Client: The target is the probable cyclic pyranopterin monophosphate synthase (MoaC) of Pyrobaculum aerophilum: MIVDISKKPDVFRYARASANADVKKCNTAVAAKAATVASRYLPFLHPLPLSATAWCKDGKFYVEGIAHWQTGVEMDVLFGVLVGLLGSGAVKIENLRVEIKQKQTTPPIIENVNTSEAPITREGDLVASAYGRMKVVNLDIVKNPVEKGHPIYAAQTAAALNAKRLCELLGGPCPSVQHFKIEIITSDSVEVRTFIKARDITPAPEALFSAGVALLTIWDMIKKYEKDENGQYPYTYISELHLD

The starting nanobody is: EVQLVESGGGLVQPGGSLTLSCAASGFTFSEYDLAWYRQAPGKKRELVAAIYSGGSTLYMDSVKGRFTISRDNAKNSVYLQMNSLRAEDTAVYYCARDLGYDEYFDYWGQGTLVTVSS

The two are predicted to dock like this:
């Protein structure tokens, strides 16, 4: 279910997300673009008119966004960080999190706009596996149907669809997916493992992307319960996401 | 203007029962999701159960089969029936309302203490 927001008022919505990764060049243009279309990839997000900015500093990749709209922008900017890092060639991503989200009655200021593009390399094995781990407050919710649907089953479906869709965001040649497998388990955290075979080019970015999408889909479906009384996420984040 | 007032806490023996109540005012009660949270000394506040505006329910595994959340929209009240109480259920219990439209729980009562002790 996509939540009924038909009576919800517009306010200015701001969020900033970040992750740690060691990349040579940051693809900030891809990140900002991906944030603006995140609702096409994360199945329970409401569409919104997002303005987004991305940058790198001191080993961290950032995306921030603003909209004057009915819904918050934190999932959109998280998606922007994920795609931006994959478009920057990252094979290991740590601490993908919301740094802050805010609602306000006046427009926030977004500093801009150093956009750059990095080449996307598709060399590597035609079989790829990825692992991701997400810390959550409410593991029991992840294992049970919520009003939006079942978080694990929704994440499996979203990951499978998105395994074929990363090149819409990155451009360039697309792997012809021959096999996709996903496993999601709950231990002291939510863990995901993806496995992809492709015909002609490495699906390593797609293995990471599909794992990240699974975790972000779960996060989005449970986010009401993960936020503290100030609407922040102090204990919810993707701690690691990497190729095997 | 939004108020949530919990009641019904107290001392109870292991295996016993209590009913917690939360009286709400200052908003259109039937349109909001309600939840019970609890906080034991030295621990983080944790979700216990939620009831959606549409009437469906969610329970944490630690309380499934023992606790029942319900709402009475005519009385602007949400209830937590607690059966088969255990020592680990000792906590301050809070009633909470979401901000609206799947946001988050930002309106909280003052809490009611439940002590499970022999």
């Amino acid at each position: 279910m996509i939540v009924d927001i038909s009576k919800k008022p517009d306010v200015f919505r701001y969020a900033r997300a970040s992750a740690n990764a060691d990349v040579k060049k940051c693809n900030t243009a891809v990140a900002a673009k991906a944030a603006t279309v995140a609702s096409r990839y994360l199945p329970f997000l409401h569409p919104l008119p997002l303005s987004a900015t991305a940058w790198c500093k001191d080993g961290k990749f950032y995306v921030e966004g603003i909209a004057h709209w009915q819904t918050g922008v934190e999932m959109d900017v998280l998606f922007g960080v994920l795609v931006g890092l994959l478009g920057s060639g990252a094979v290991k991503i740590e601490n993908l999190r919301v740094e802050i989200k805010q609602k306000q009655t006046t427009p926030p200021i977004i500093e801009n706009v150093n956009t750059s593009e990095a080449p996307i390399t598709r060399e590597g094995d035609l079989v790829a596996s990825a692992y991701g781990r997400m810390k959550v407050v409410n593991l029991d919710i992840v294992k049970n149907p919520v009003e939006k649907g079942h978080p694990i089953y929704a994440a499996q479906t979203a990951a499978a669809l998105n395994a074929k869709r990363l090149c819409e965001l990155l451009g360039g040649p697309c792997p012809s997916v021959q096999h996709f497998k996903i496993e999601i388990i709950t231990s002291d955290s939510v863990e995901v493992r993806t496995f992809i075979k492709a015909r002609d080019i490495t699906p390593a970015p797609e293995a990471l992307f599909s794992a990240g999408v699974a975790l972000l889909t779960i996060w989005d479906m449970i986010k009401k319960y993960e936020k503290d009384e100030n609407g922040q996420y102090p204990y919810t984040y993707i701690s690691e996401l990497h190729l095997d | 203007e939004v108020q949530l007032v919990e009641s019904g806490g107290g001392l109870v023996q292991p295996g016993g029962s209590l009913t917690l109540s939360c009286a709400a005012s200052g908003f259109t009660f039937s349109e909001y999701d309600l939840a019970w949270y609890r906080q034991a000394p030295g621990k983080k506040r944790e979700l216990v159960a939620a009831i959606y505006s549409g009437g469906s329910t969610l329970y944490m595994d630690s309380v499934k089969g023992r606790f029942t959340i319900s709402r009475d929209n005519a009385k602007n009240s949400v209830y937590l029936q607690m059966n088969s109480l255990r020592a680990e259920d000792t906590a301050v219990y809070y009633c909470a309302r979401d901000l609206g439209y799947d946001e988050y729980f930002d309106y909280w009562g003052q809490g009611t203490l439940v002590t499970v002790s022999s």

What is the site like?

Consultant: It is rich in lysine. The target presents Lys223, Lys224 and Tyr225 on a helix, Ile141 on another, and Pro145 through Lys148 on a loop. Numbering is sequential along each chain, not by an antibody scheme. All structures and outcomes here are computed rather than measured, and real binding may differ.

Client: What comes of Leu99 to Ser, Gly100 to Pro and Glu103 to Tyr in the binder's CDR3?

Consultant: The design ties with the start in silico. Glu103's salt bridges to target Lys8 and Arg13 give way to tyrosine packing against Val3, Lys148, Lys223 and Lys224, perhaps an even trade.

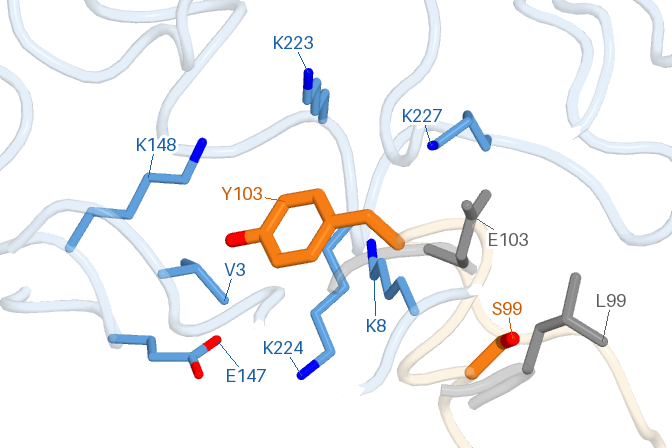
Glu103 to Tyr and Leu99 to Ser, with old side chains gray, new ones orange, and target residues including Lys8 and Lys224 blue. Here and below, any dashes link polar atoms that lie close in one sampled model; the description keeps to bonds found in a majority of the models.

Client: And Tyr52 to Arg in CDR2, with Phe105 to Tyr in CDR3?

Consultant: That is predicted to bind worse than the start. Arg52 pairs with target Glu147, but loses the tyrosine's packing on Tyr225 and brings positive charge near Lys224, which may outweigh the gain. Either ring at 105 rests on target Lys224 and Tyr225.

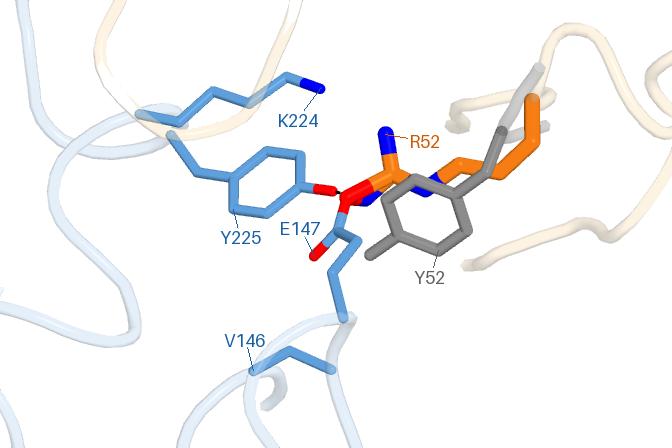
Tyr52 to Arg, with target Glu147, Lys224 and Tyr225.

Client: What about Leu99 to Ser with Asp102 to Glu?

Consultant: The calculation has no real preference, so the start stays. The longer acid leaves target Lys148 for Arg13 and Lys103, while binder Glu103 picks up Lys148. The charges seem simply to change partners.

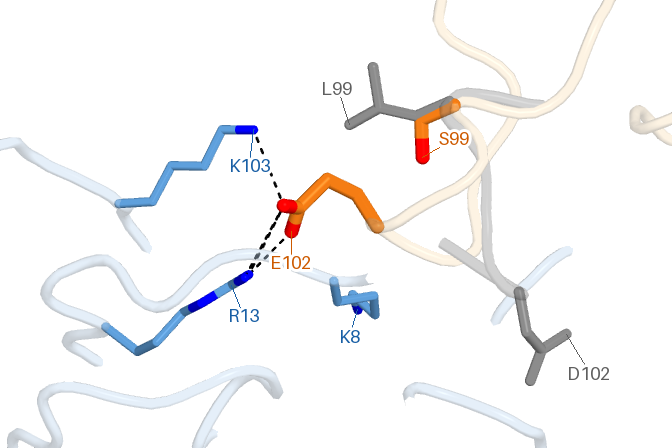
Asp102 to Glu and Leu99 to Ser near target Arg13 and Lys103, with the old binder overlaid on the new pose.

Client: And Leu99 to Ser with Gly100 to Tyr?

Consultant: This is slightly favored by the calculation and becomes the best design so far. Ser99 drops a marginal contact with target Lys103, and Tyr100 only grazes target Lys7. Binder Tyr101 shifts onto target Lys8 and Pro9, so the benefit may be indirect.

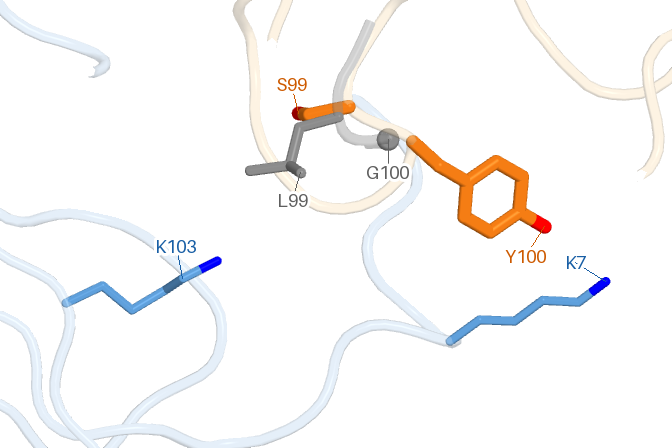
Gly100 to Tyr and Leu99 to Ser, with target Lys7 and Lys103.

Client: From there, Ser56 to His in CDR2 and Tyr100 to Pro?

Consultant: Predicted binding is about the same, and neither is kept. Position 56 stays out of steady contact, while proline brushes target Lys8 and Pro9 instead of Lys7.

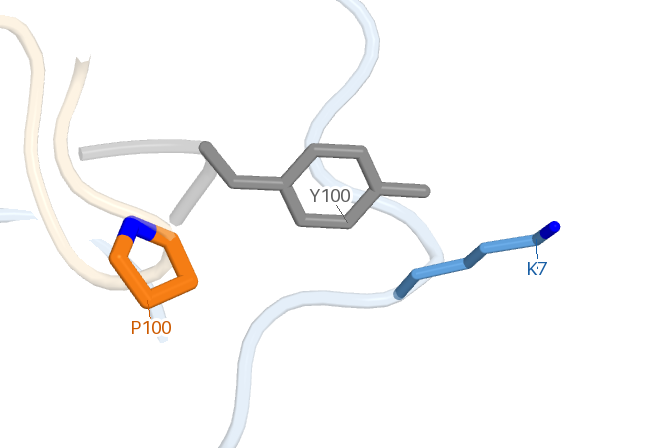
Tyr100 to Pro, with target Lys7.

Client: Suppose Tyr100 to Pro comes with Ala50 to Gly in CDR2?

Consultant: That pair outperforms the best design so far in silico and is carried forward. Gly50 gives up a faint contact with target Tyr225, and binder Tyr52 gains a hydrogen bond to the backbone of target Glu147. Removing the methyl may let CDR2 settle differently, but neither mutation is tested alone.

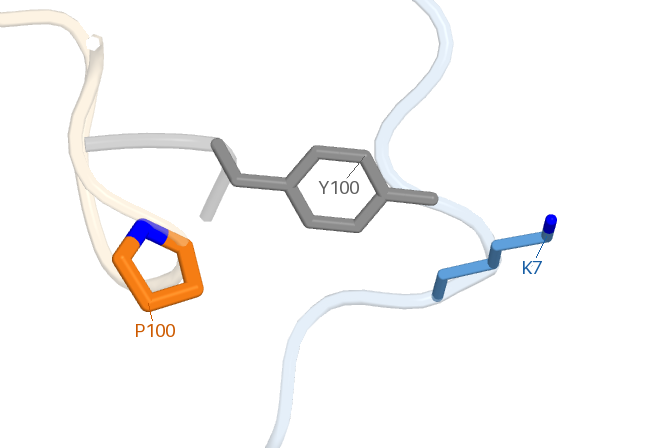
Tyr100 to Pro, shown beside target Lys7.

Client: How about Asp33 to Gln in CDR1, with Tyr101 to Trp and Asp102 to Tyr?

Consultant: It is far less likely to bind, by the model, and is dropped. No reliable arrangement of the complex emerges, so the new contacts are unknown. In the best design so far, Asp33 pairs with target Lys224, and Asp102 with target Lys101 and Lys227. Removing both acids from so positive a site is plausibly costly, though the tryptophan may contribute.

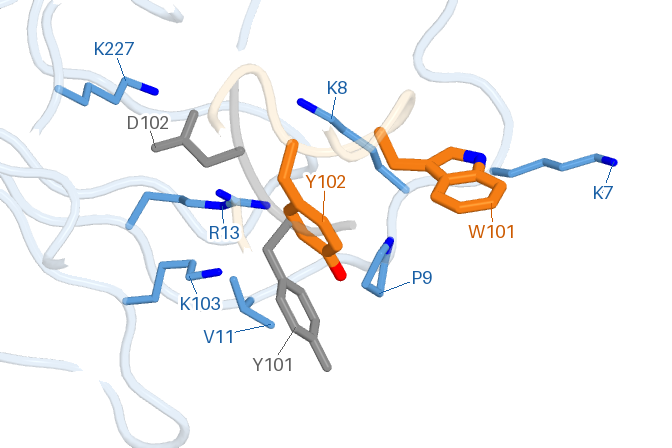
Asp102 to Tyr and Tyr101 to Trp, with target Pro9, Arg13, Lys103 and Lys227.

Client: What of Tyr32 to Asn, Gly50 back to Ala, Ser56 to Trp and Tyr107 to Ser?

Consultant: The design is slightly superior by the score, and all four are kept. Where serine made no lasting contact, Trp56 spreads its broad ring over target Pro145, Val146 and Glu147. Ala50 meets target Tyr225, while positions 32 and 107 stay clear. The added packing may help, offset by losses such as binder Arg45's salt bridge to target Glu229.

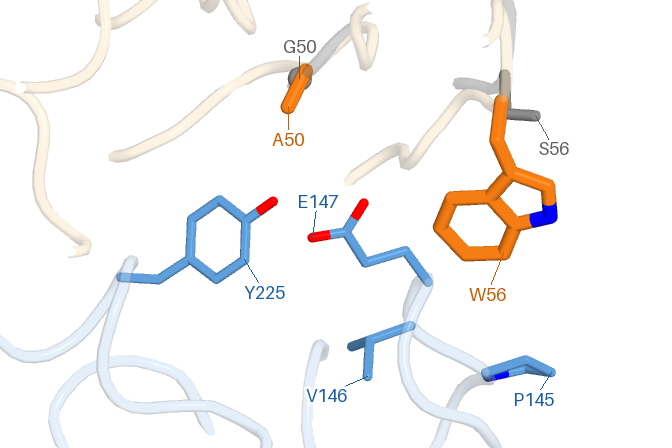
Ser56 to Trp and Gly50 to Ala, with target Pro145, Val146, Glu147 and Tyr225.

Client: And Tyr101 to Trp alone?

Consultant: It underperforms in silico, so tyrosine stays. Both rings lie against target Pro9, Val11 and Lys103, which leaves the difference unexplained locally. The bulkier ring may shift the binder, since Trp56 loses its packing on target Glu147, and Asp98 on target Lys224.

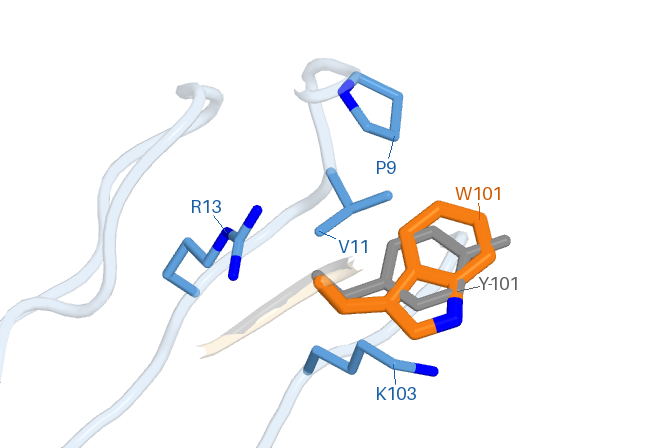
Tyr101 to Trp, with target Pro9, Val11, Arg13 and Lys103.

Client: What does Tyr52 to Trp do?

Consultant: Predicted binding hardly changes, and Tyr52 remains. Trp52 adds packing on target Val146 and a hydrogen bond to Glu147, but binder Trp56 loses its hold on that loop. The two large rings may compete for the same surface.

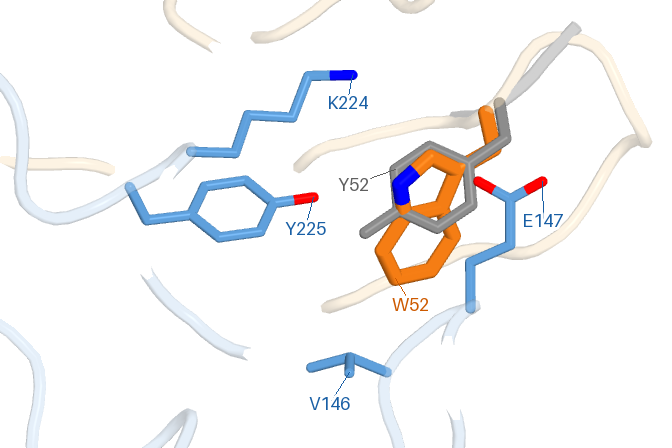
Tyr52 to Trp, with target Val146, Glu147 and Tyr225.

Client: And Asn32 to His in CDR1, with Tyr104 to Trp in CDR3?

Consultant: By the score it is level, so neither is adopted. His32 has no stable contact. Trp104 covers the same target loop as tyrosine, from Lys227 to Gly231, and additionally reaches Asp228, with no evident benefit.

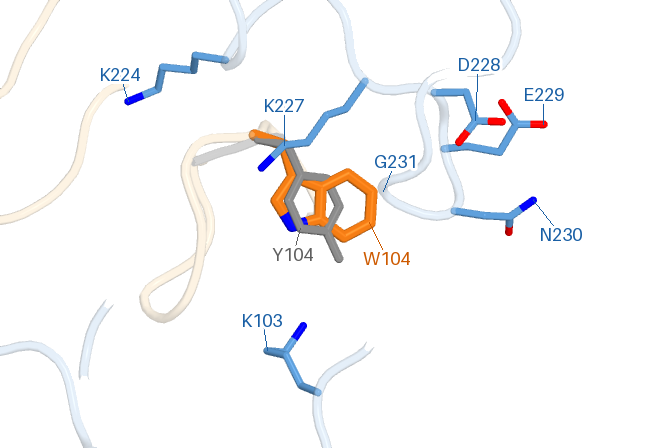
Tyr104 to Trp, with target Lys227 through Gly231.

Client: How does Gly54 to Ser in CDR2 fare?

Consultant: It is predicted to bind better and becomes the best design so far. Glycine has no side chain to offer, whereas serine hydrogen bonds to target Glu147. That acid also no longer sits close to binder Asp33, so relief of repulsion may add to the gain.

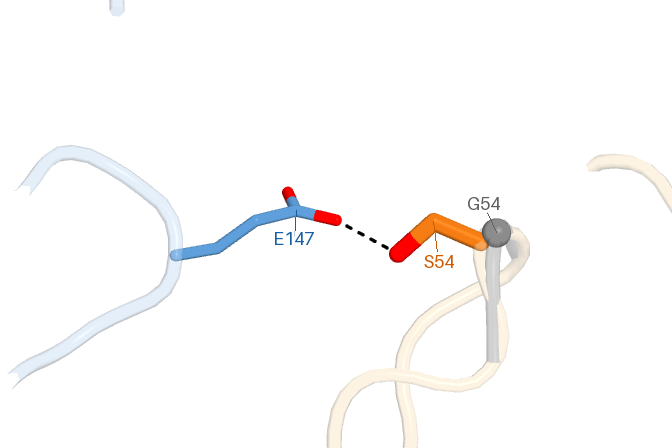
Gly54 to Ser, with target Glu147.

Client: What about Asn32 to His, Ser54 to Gly and Ser99 to Thr?

Consultant: That is probably inferior by the score, and is set aside. The hydrogen bond from position 54 disappears, and target Glu147 again lies near binder Asp33. Positions 32 and 99 make no steady contact, so losing Ser54 is the likeliest cause.

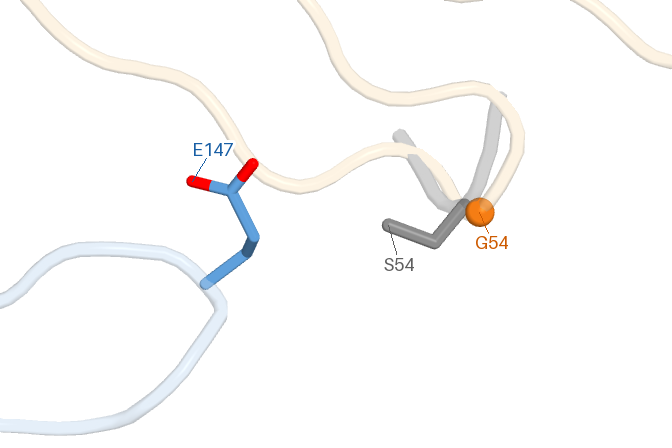
Ser54 to Gly, with target Glu147.

Client: And Asn32 to His and Ser54 to Gly with Tyr52 to Trp?

Consultant: The model finds it about as likely to bind, so the best design so far stands. Ser54's hydrogen bond goes, but Trp52 makes its own to target Glu147 and adds packing on Val146 and Tyr225, which may compensate.

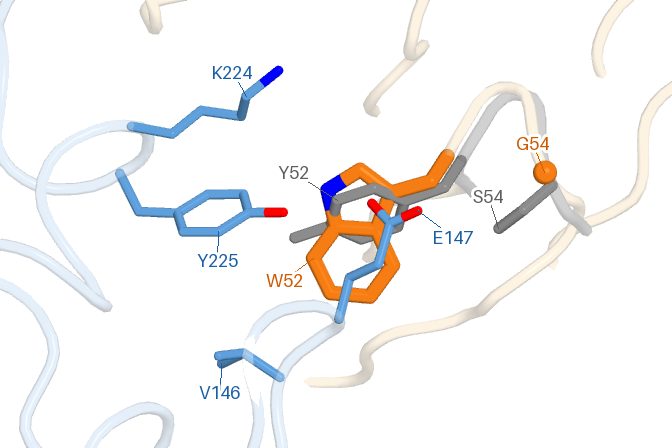
Tyr52 to Trp and Ser54 to Gly, with target Val146, Glu147 and Tyr225.

Client: What happens with Ser54 to Asn?

Consultant: The calculation disfavors it, and serine stays. Asparagine can donate hydrogen bonds, yet here it only skims target Glu147, which is once more close to binder Asp33. Binder Trp56 also slips off target Pro145. The longer side chain seems to fit this spot poorly.

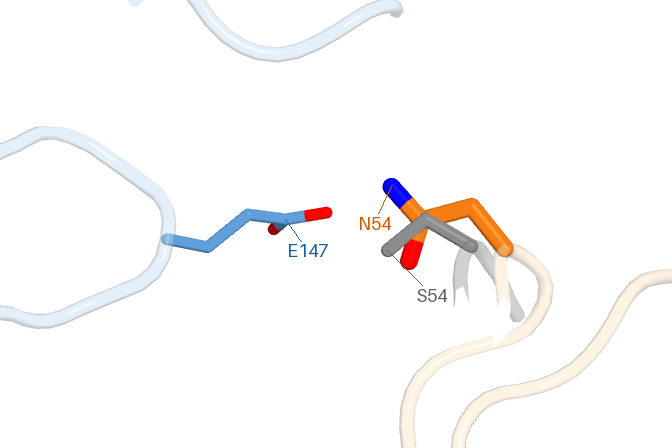
Ser54 to Asn, with target Glu147.

Client: Which design is best overall?

Consultant: The one that introduces Ser54: EVQLVESGGGLVQPGGSLTLSCAASGFTFSENDLAWYRQAPGKKRELVAAIYSSGWTLYMDSVKGRFTISRDNAKNSVYLQMNSLRAEDTAVYYCARDSPYDEYFDSWGQGTLVTVSS

It carries Tyr32 to Asn, Gly54 to Ser, Ser56 to Trp, Leu99 to Ser, Gly100 to Pro and Tyr107 to Ser. It is predicted to bind far better than the start, with moderate confidence in the modelled interface.

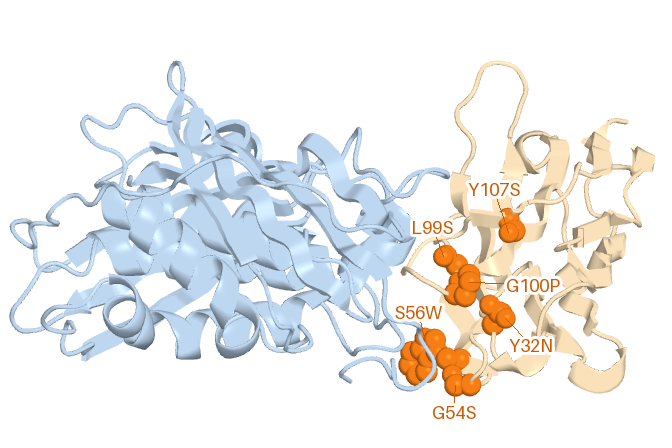
The final complex, target pale blue and binder pale orange, with side chains that differ from the start as orange spheres.

Client: So what does this target want from a binder?

Consultant: The predictions favor acids facing its lysines, at binder positions 33, 98, 102 and 103. Aromatic rings at 52, 101, 104 and 105 supply packing, while framework Leu47, Leu58 and Met60 cover target Tyr225 and Ile141. Around target Glu147, they favor a small hydrogen bond donor, Ser54, the only gain traced to a single mutation, and possibly a broad ring at 56.

They disfavor asparagine at 54 and tryptophan at 101. Judging from combined mutations, they also argue against a positive charge at 52 and against removing the acids at 33 and 102 together. Enlarging the rings at 52 or 104 brings no clear predicted gain.